# Nanobody substitutions against 5-hydroxyisourate hydrolase

Target, 5-hydroxyisourate hydrolase from Actinomycetota: MSKLSTHILNTSNGLPAAGVKVTYRANGVIVASALTNSDGRVENLLNGAALTTGKHTLTFEVSGYFAAQEQESFFSDINVDFLVNDLNRNYHVPLLLSPFSFTTYRGS

Starting nanobody, numbered sequentially rather than by an antibody scheme: QLQLVESGGGLVQAGGSMRLSCAASGSISLDFVGWHRQAPGKQRELVAAIFGSGTVYDDSVKGRFTISRDNTKNTVYLQMNSLKVEDTAVYYCARVMLRKDRRFYWGQGTQVTVSS

Predicted starting complex, target first:
Amino acid sequence: MSKLSTHILNTSNGLPAAGVKVTYRANGVIVASALTNSDGRVENLLNGAALTTGKHTLTFEVSGYFAAQEQESFFSDINVDFLVNDLNRNYHVPLLLSPFSFTTYRGS
Amino acid sequence: QLQLVESGGGLVQAGGSMRLSCAASGSISLDFVGWHRQAPGKQRELVAAIFGSGTVYDDSVKGRFTISRDNTKNTVYLQMNSLKVEDTAVYYCARVMLRKDRRFYWGQGTQVTVSS
Repeated sequence: MSKLSTHILNTSNGLPAAGVKVTYRANGVIVASALTNSDGRVENLLNGAALTTGKHTLTFEVSGYFAAQEQESFFSDINVDFLVNDLNRNYHVPLLLSPFSFTTYRGS
Repeated sequence: QLQLVESGGGLVQAGGSMRLSCAASGSISLDFVGWHRQAPGKQRELVAAIFGSGTVYDDSVKGRFTISRDNTKNTVYLQMNSLKVEDTAVYYCARVMLRKDRRFYWGQGTQVTVSS
């Protein structure tokens, strides 16, 4: 029932960021890895696993993405830690990405 | 359906100032809003953006351009000072509705031409 999703937009060119590898860890244990689709999304990183409480991490491997576009980037990996306390909701962790800055937030 | 309407572009002398405005349909208070520009023969590139209380500027405009917004009027502004010939471009207002589909929406663009 619960979903964990992300959406990556490249804010420097205004396009979704396709082909970015995203790894999800729950309490330090890898649960899933996936590539963002043509719309810059991974629709569900739980991949059939139940949502648990505690510390969760998304790792965005952005250096390969920028290298493929022949762009310089400050970042190699971007790690976002967040807490899960409510097991009865979806979690959305979007990334607004540019070569030298990013923004993330809890989406809906 | 129009979501973004730019205004304020035109011709200006180098060293001059200009203010761009972008009226959005619906509330922008929780959105990513910004300005991109496209010079002749180049790709569209970010100029400045607002999300929450933070702002981002391209290095070429830092100290000269200021982005702001008025949430009561659902309008985003770009104040451009100390304009250079290199700032000549079509300027596009950009919006991402972060609580909805999280896609870029664009205005039709407004031409800014800086003459020497």

Every structure and outcome here is a computed prediction, not a lab measurement.

1. What does M97G, in the binder's CDR3 loop, do to binding? Prediction: Binding becomes much weaker. Met97 has no consistent contact with the target, yet with glycine the binder cannot be placed reliably. Lost contacts don't explain this, but glycine may make the loop too flexible.

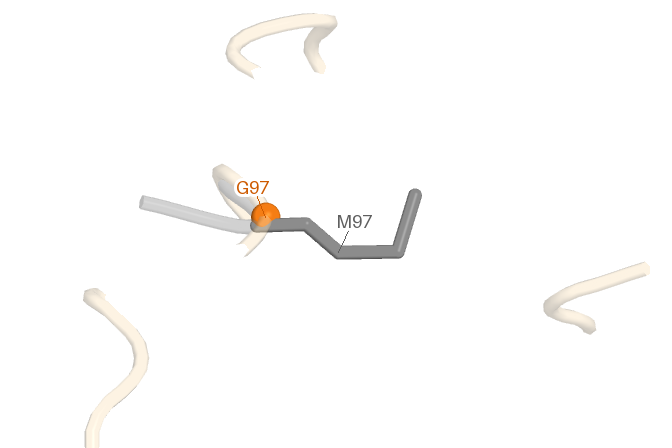
M97G overlaid on the earlier pose, with the old side chain gray and the new orange, and target residues blue in views that include them. Only one of the repeated predictions is pictured each time, with dashes for its possible hydrogen bonds; the discussion ignores those that don't recur across predictions.

2. If we swap in L98W and F104L, does the binder hold on any differently? Prediction: Yes, it loses much of its hold. In the starting CDR3, Leu98 rests against target Leu96 and Tyr105, while Phe104 covers target Leu9, Thr11 and Gly14. Resizing both hydrophobic side chains leaves no dependable binding position, and either could be responsible.

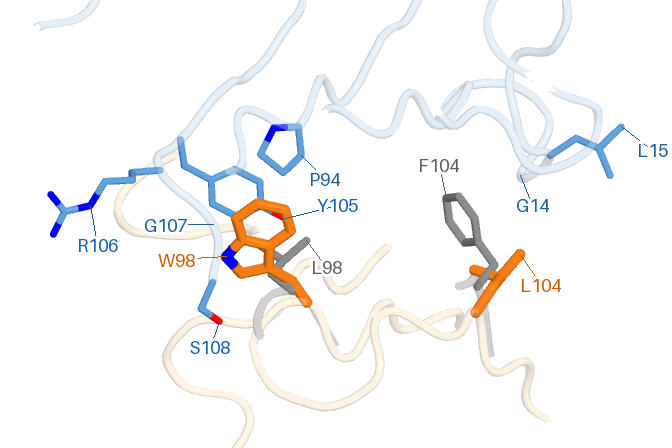
L98W and F104L overlaid on the earlier pose, with target Gly14, Leu15 and Tyr105.

3. Is binding lost with R103S? Prediction: Yes, it declines sharply. Arg103 in CDR3 forms a salt bridge with target Asp39. Serine has neither the charge nor the reach for that, and the binder's placement becomes uncertain.

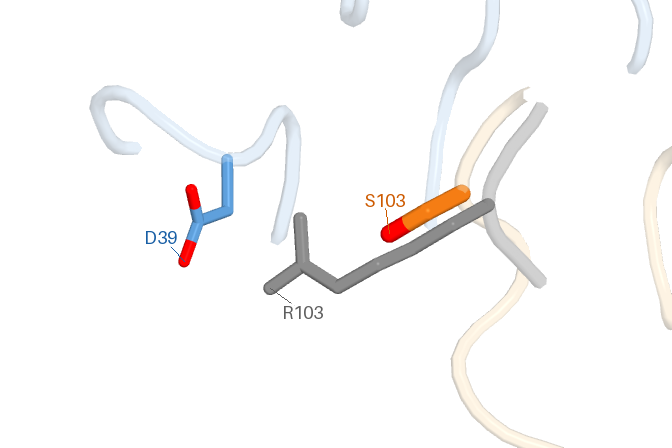
R103S with target Asp39.

4. How do L98F and R99H in CDR3 affect binding? Prediction: It becomes much weaker. Binder Leu98 supplies hydrophobic contact and a backbone hydrogen bond to target Tyr105, whereas binder Arg99 only grazes target Ser108. With rings at both positions no convincing complex emerges, so the cause is unclear.

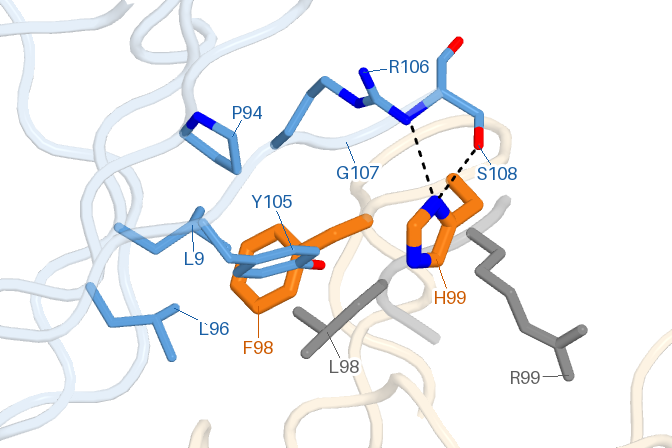
L98F and R99H with target Leu96, Tyr105 and Ser108.

5. Does R102E change the binder's grip? Prediction: Yes, it holds on far better. Arg102 in CDR3 lies against target His7 and Pro94, but brings its positive charge close to target Arg41. Glutamate keeps the Pro94 contact and hydrogen-bonds to target His7, His92 and Tyr105. The new bonds and relief from repulsion probably outweigh the loss of binder Leu98's backbone bond. This becomes the best design so far.

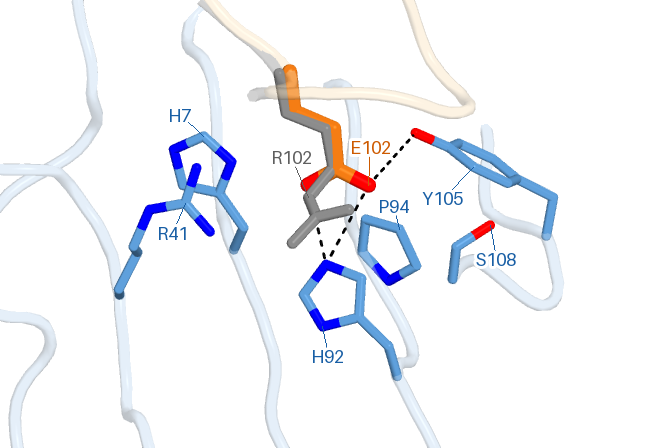
R102E with target His7, Arg41, His92 and Tyr105.

6. Is binding lost with R99N, D101E and E102Q? Prediction: Yes, it falls steeply. Binder Gln102 still bonds to target His92, but drops the side-chain bonds to target His7 and Tyr105. Binder Glu101 lacks aspartate's backbone bond to target Arg41, Asn99 stays peripheral, and the salt bridge to target Asp39 disappears. Several losses may contribute.

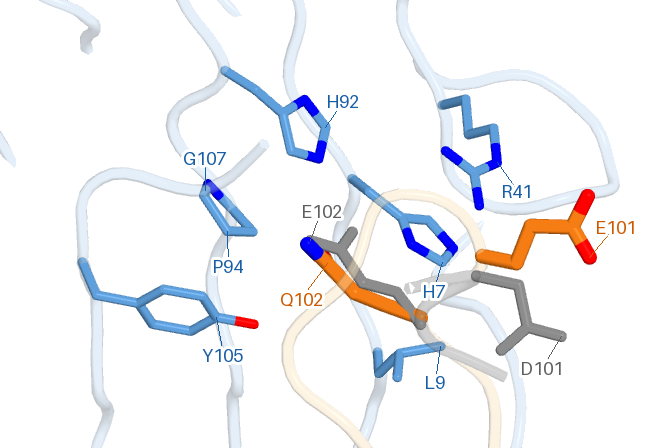
D101E and E102Q with target His7, Arg41, His92 and Tyr105.

7. What consequence does R103K have for binding? Prediction: Essentially none. Lysine stays positive but only brushes target Asp39, so the salt bridge looks dispensable here. Given serine's earlier result, length or charge may matter for another reason. The binder keeps Arg103.

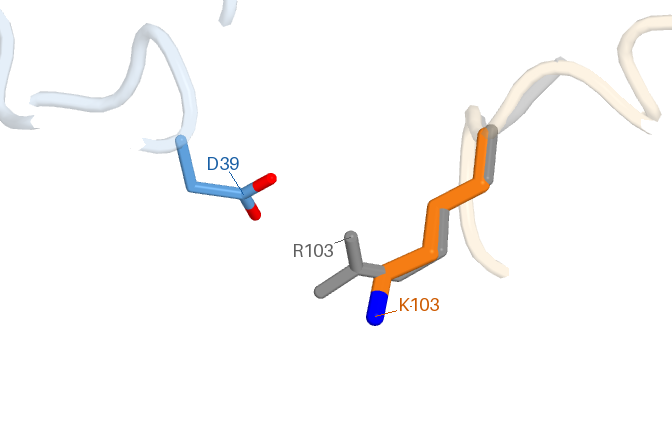
R103K with target Asp39.

8. With F51V, T55L and V56E in CDR2, does the binder hold on differently? Prediction: Yes, it holds on better. Binder Glu56 hydrogen-bonds to target Ser98, where valine had no lasting contact. Val51 gives up most of phenylalanine's contact with target Thr103, and position 55 stays off the interface. Binder Leu98 regains its backbone bond, while Arg103 loses its salt bridge. The new polar contact may help, but its effect isn't isolated. All three substitutions carry forward.

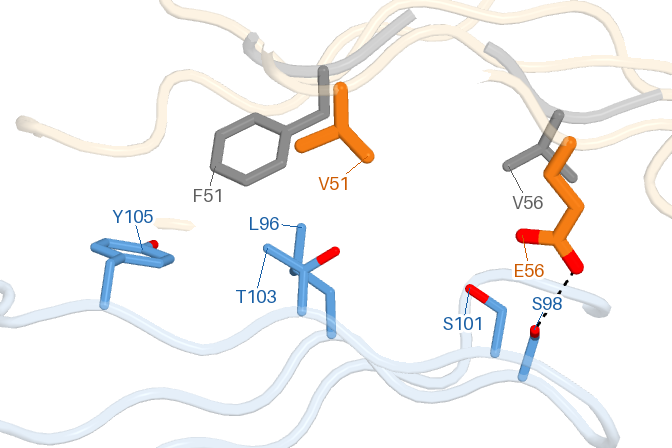
F51V and V56E with target Leu96, Ser98 and Thr103.

9. Is binding lost with E102Y and F104L? Prediction: Yes, it drops a long way. Tyrosine replaces the acid bonded to target His7 and His92, and leucine replaces the ring over target Leu9, Thr11 and Gly14. Either change could explain why the binder has no well-defined position.

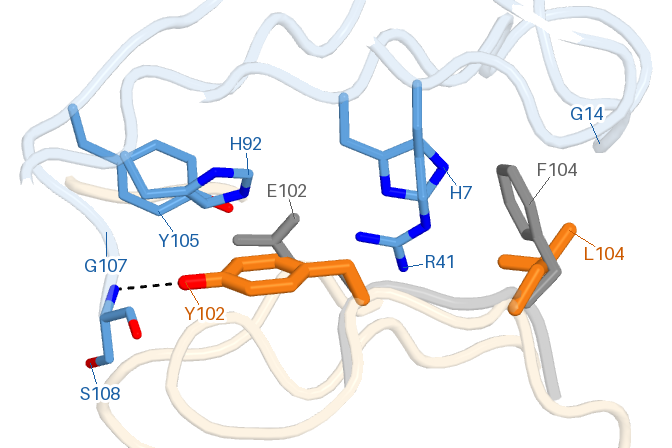
E102Y and F104L with target His7, Gly14 and His92.

10. What do E56H, L98I and E102N do to binding? Prediction: It becomes far weaker. They remove the glutamates that bond to target Ser98, His7 and His92, and reshape the side chain against target Leu96 and Tyr105. The resulting complex is too uncertain to reveal new contacts.

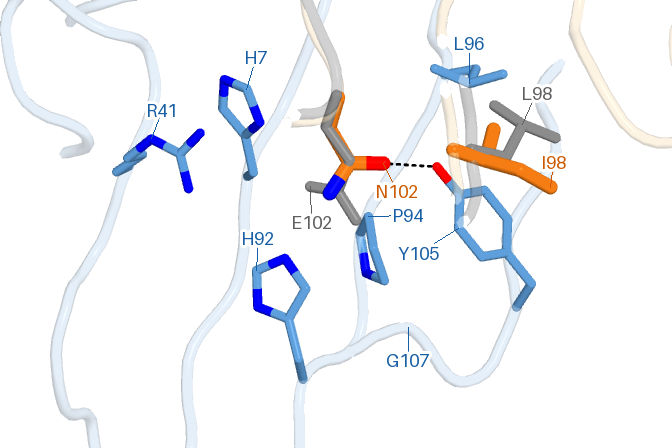
L98I and E102N with target His7, His92, Leu96 and Tyr105.

11. If we swap in E102T, does the grip change? Prediction: Yes, it loosens greatly. Threonine still touches target His7 and keeps the backbone bond there, but the side-chain bonds to target His7, His92 and Tyr105 vanish. Binder Leu98 loses contacts too. A short, neutral side chain apparently cannot stand in for the carboxylate.

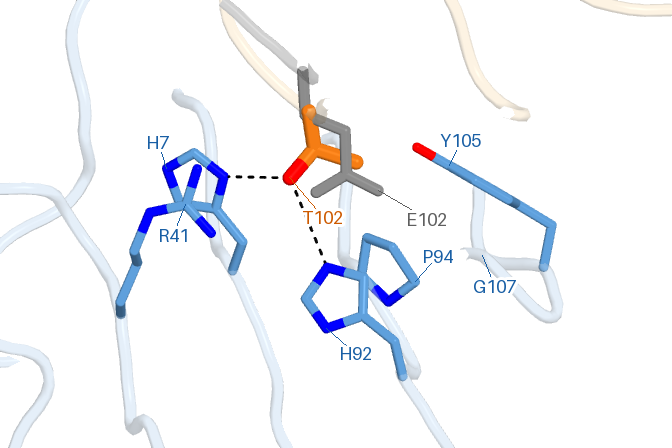
E102T with target His7, His92 and Tyr105.

12. Is binding lost with V51Q, E56H and E102Q? Prediction: Yes, it declines sharply. Binder Gln51 gains a hydrogen bond to target Thr103, but His56 lets go of target Ser98, and Gln102 again makes only some of glutamate's bonds. Backbone bonds from binder Leu46 and Leu98 also disappear. Removing the acids plausibly costs more than the new bond returns.

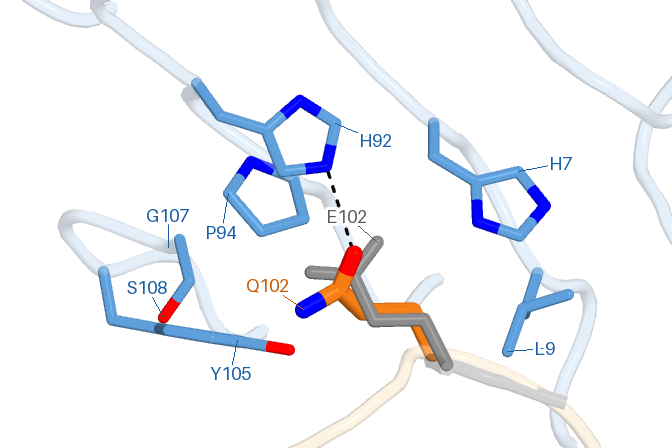
E102Q with target His7, His92 and Tyr105.

13. How do F32W and L98W affect binding? Prediction: It becomes stronger. Trp32 in CDR1 keeps phenylalanine's contacts with target Thr11 and Leu96. Binder Trp98 lies against target Tyr105, without leucine's backbone bond or its contact with target Leu96. Nearby, binder Val96 now meets target Leu96, and binder Arg99 reaches target Tyr105 and the Arg106 backbone, although Glu102 loses its Tyr105 bond. The larger rings may settle the loops into a closer fit. L98W fared poorly in design 2, so context seems to matter. Both substitutions join the best design so far.

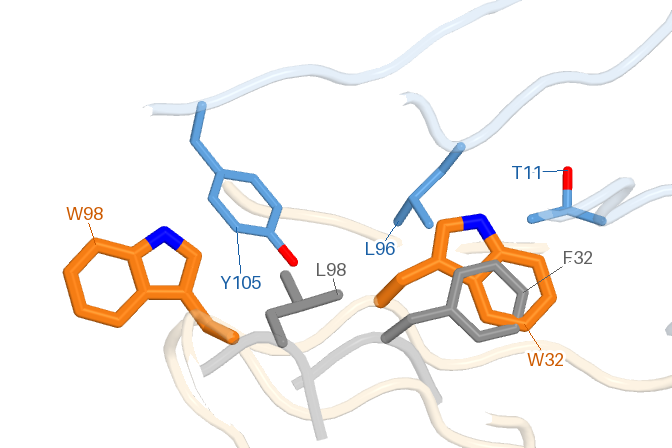
F32W and L98W with target Thr11, Leu96 and Tyr105.

14. Does the binder hold on differently with F104Y? Prediction: Yes, it loses much of its hold. Binder Phe104 covers target Leu9, Thr11, Gly14 and Leu15. Tyrosine adds hydrogen bonds to the target backbone at Asn10 and Thr11 but leaves Leu15, and binder Arg99 disengages from target Tyr105 and Arg106. Accommodating the hydroxyl may shift CDR3 unfavorably.

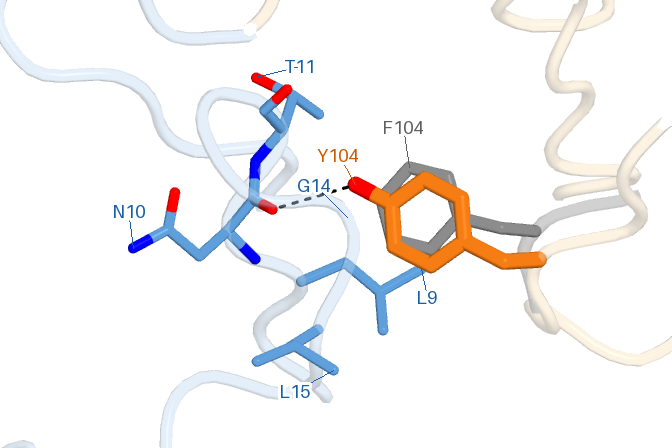
F104Y with target Leu9, Asn10, Thr11, Gly14 and Leu15.

15. Is binding lost with E102D? Prediction: No, it stays about the same. The shorter aspartate gives up packing against target His92 and Pro94, yet still hydrogen-bonds to His7 and His92. This suggests the carboxylate matters more than chain length. The binder keeps Glu102.

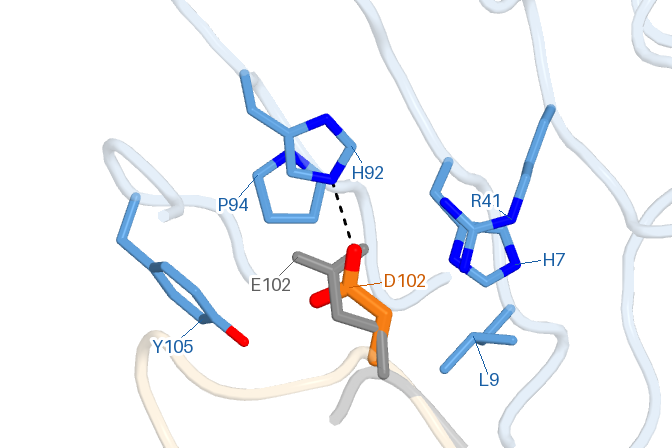
E102D with target His7, His92 and Pro94.

16. What consequence does M97A have for binding? Prediction: Binding becomes weaker. Met97 only skims target Tyr105, but with alanine that touch fades and the neighboring binder residues Val96 and Arg99 lose contacts. As with glycine, the result suggests that methionine supports the shape of CDR3.

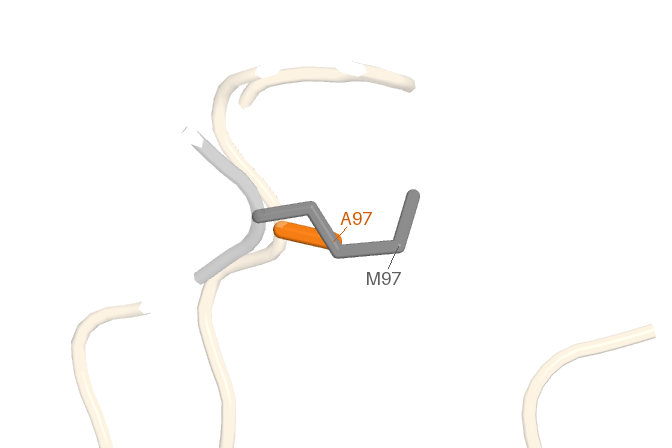
M97A, with no target residue near enough to draw.

17. If we swap in W32S and M97I, does the grip change? Prediction: Yes, it becomes far weaker. Binder Ser32 touches target Thr11 but no longer reaches target Leu96, and Ile97 has no stable target contact. The binder's framework residues His36 and Leu46 lose their bonds to the target backbone at Thr11 and Ser12. Lost aromatic surface, poorer loop support or both could be responsible.

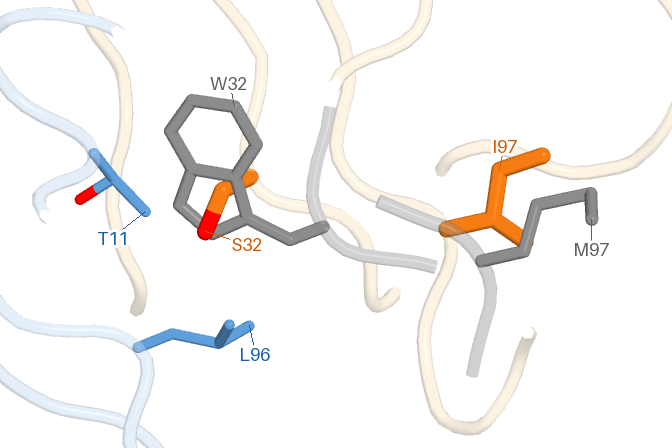
W32S and M97I with target Thr11 and Leu96.

The best design overall is design 13, carrying F32W, F51V, T55L, V56E, L98W and R102E. Its interface is modelled with confidence, and it is predicted to bind far better than the start.

Final sequence: QLQLVESGGGLVQAGGSMRLSCAASGSISLDWVGWHRQAPGKQRELVAAIVGSGLEYDDSVKGRFTISRDNTKNTVYLQMNSLKVEDTAVYYCARVMWRKDERFYWGQGTQVTVSS

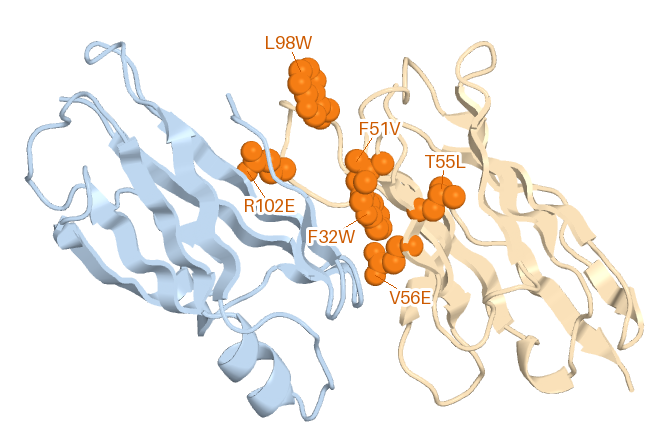
The final complex, with the target pale blue, the binder pale orange and side chains that differ from the start as orange spheres.

For this target, the predictions most clearly favor an acid at binder position 102, either glutamate or aspartate, bonding to target His7 and His92. They also favor phenylalanine at 104 over target Leu9, Thr11, Gly14 and Leu15, and methionine at 97, probably as loop support. Tryptophans at 32 and 98, against target Leu96 and Tyr105 respectively, and glutamate at 56, facing target Ser98, are favored within the combinations tried. Binder His36 and Leu46 add hydrogen bonds to the target backbone.

The predictions argue against arginine or neutral residues at binder position 102, tyrosine at 104, small residues at 97 and serine at 103, where lysine is tolerated. An extra hydrogen bond is not enough to improve predicted binding if the surrounding fit suffers.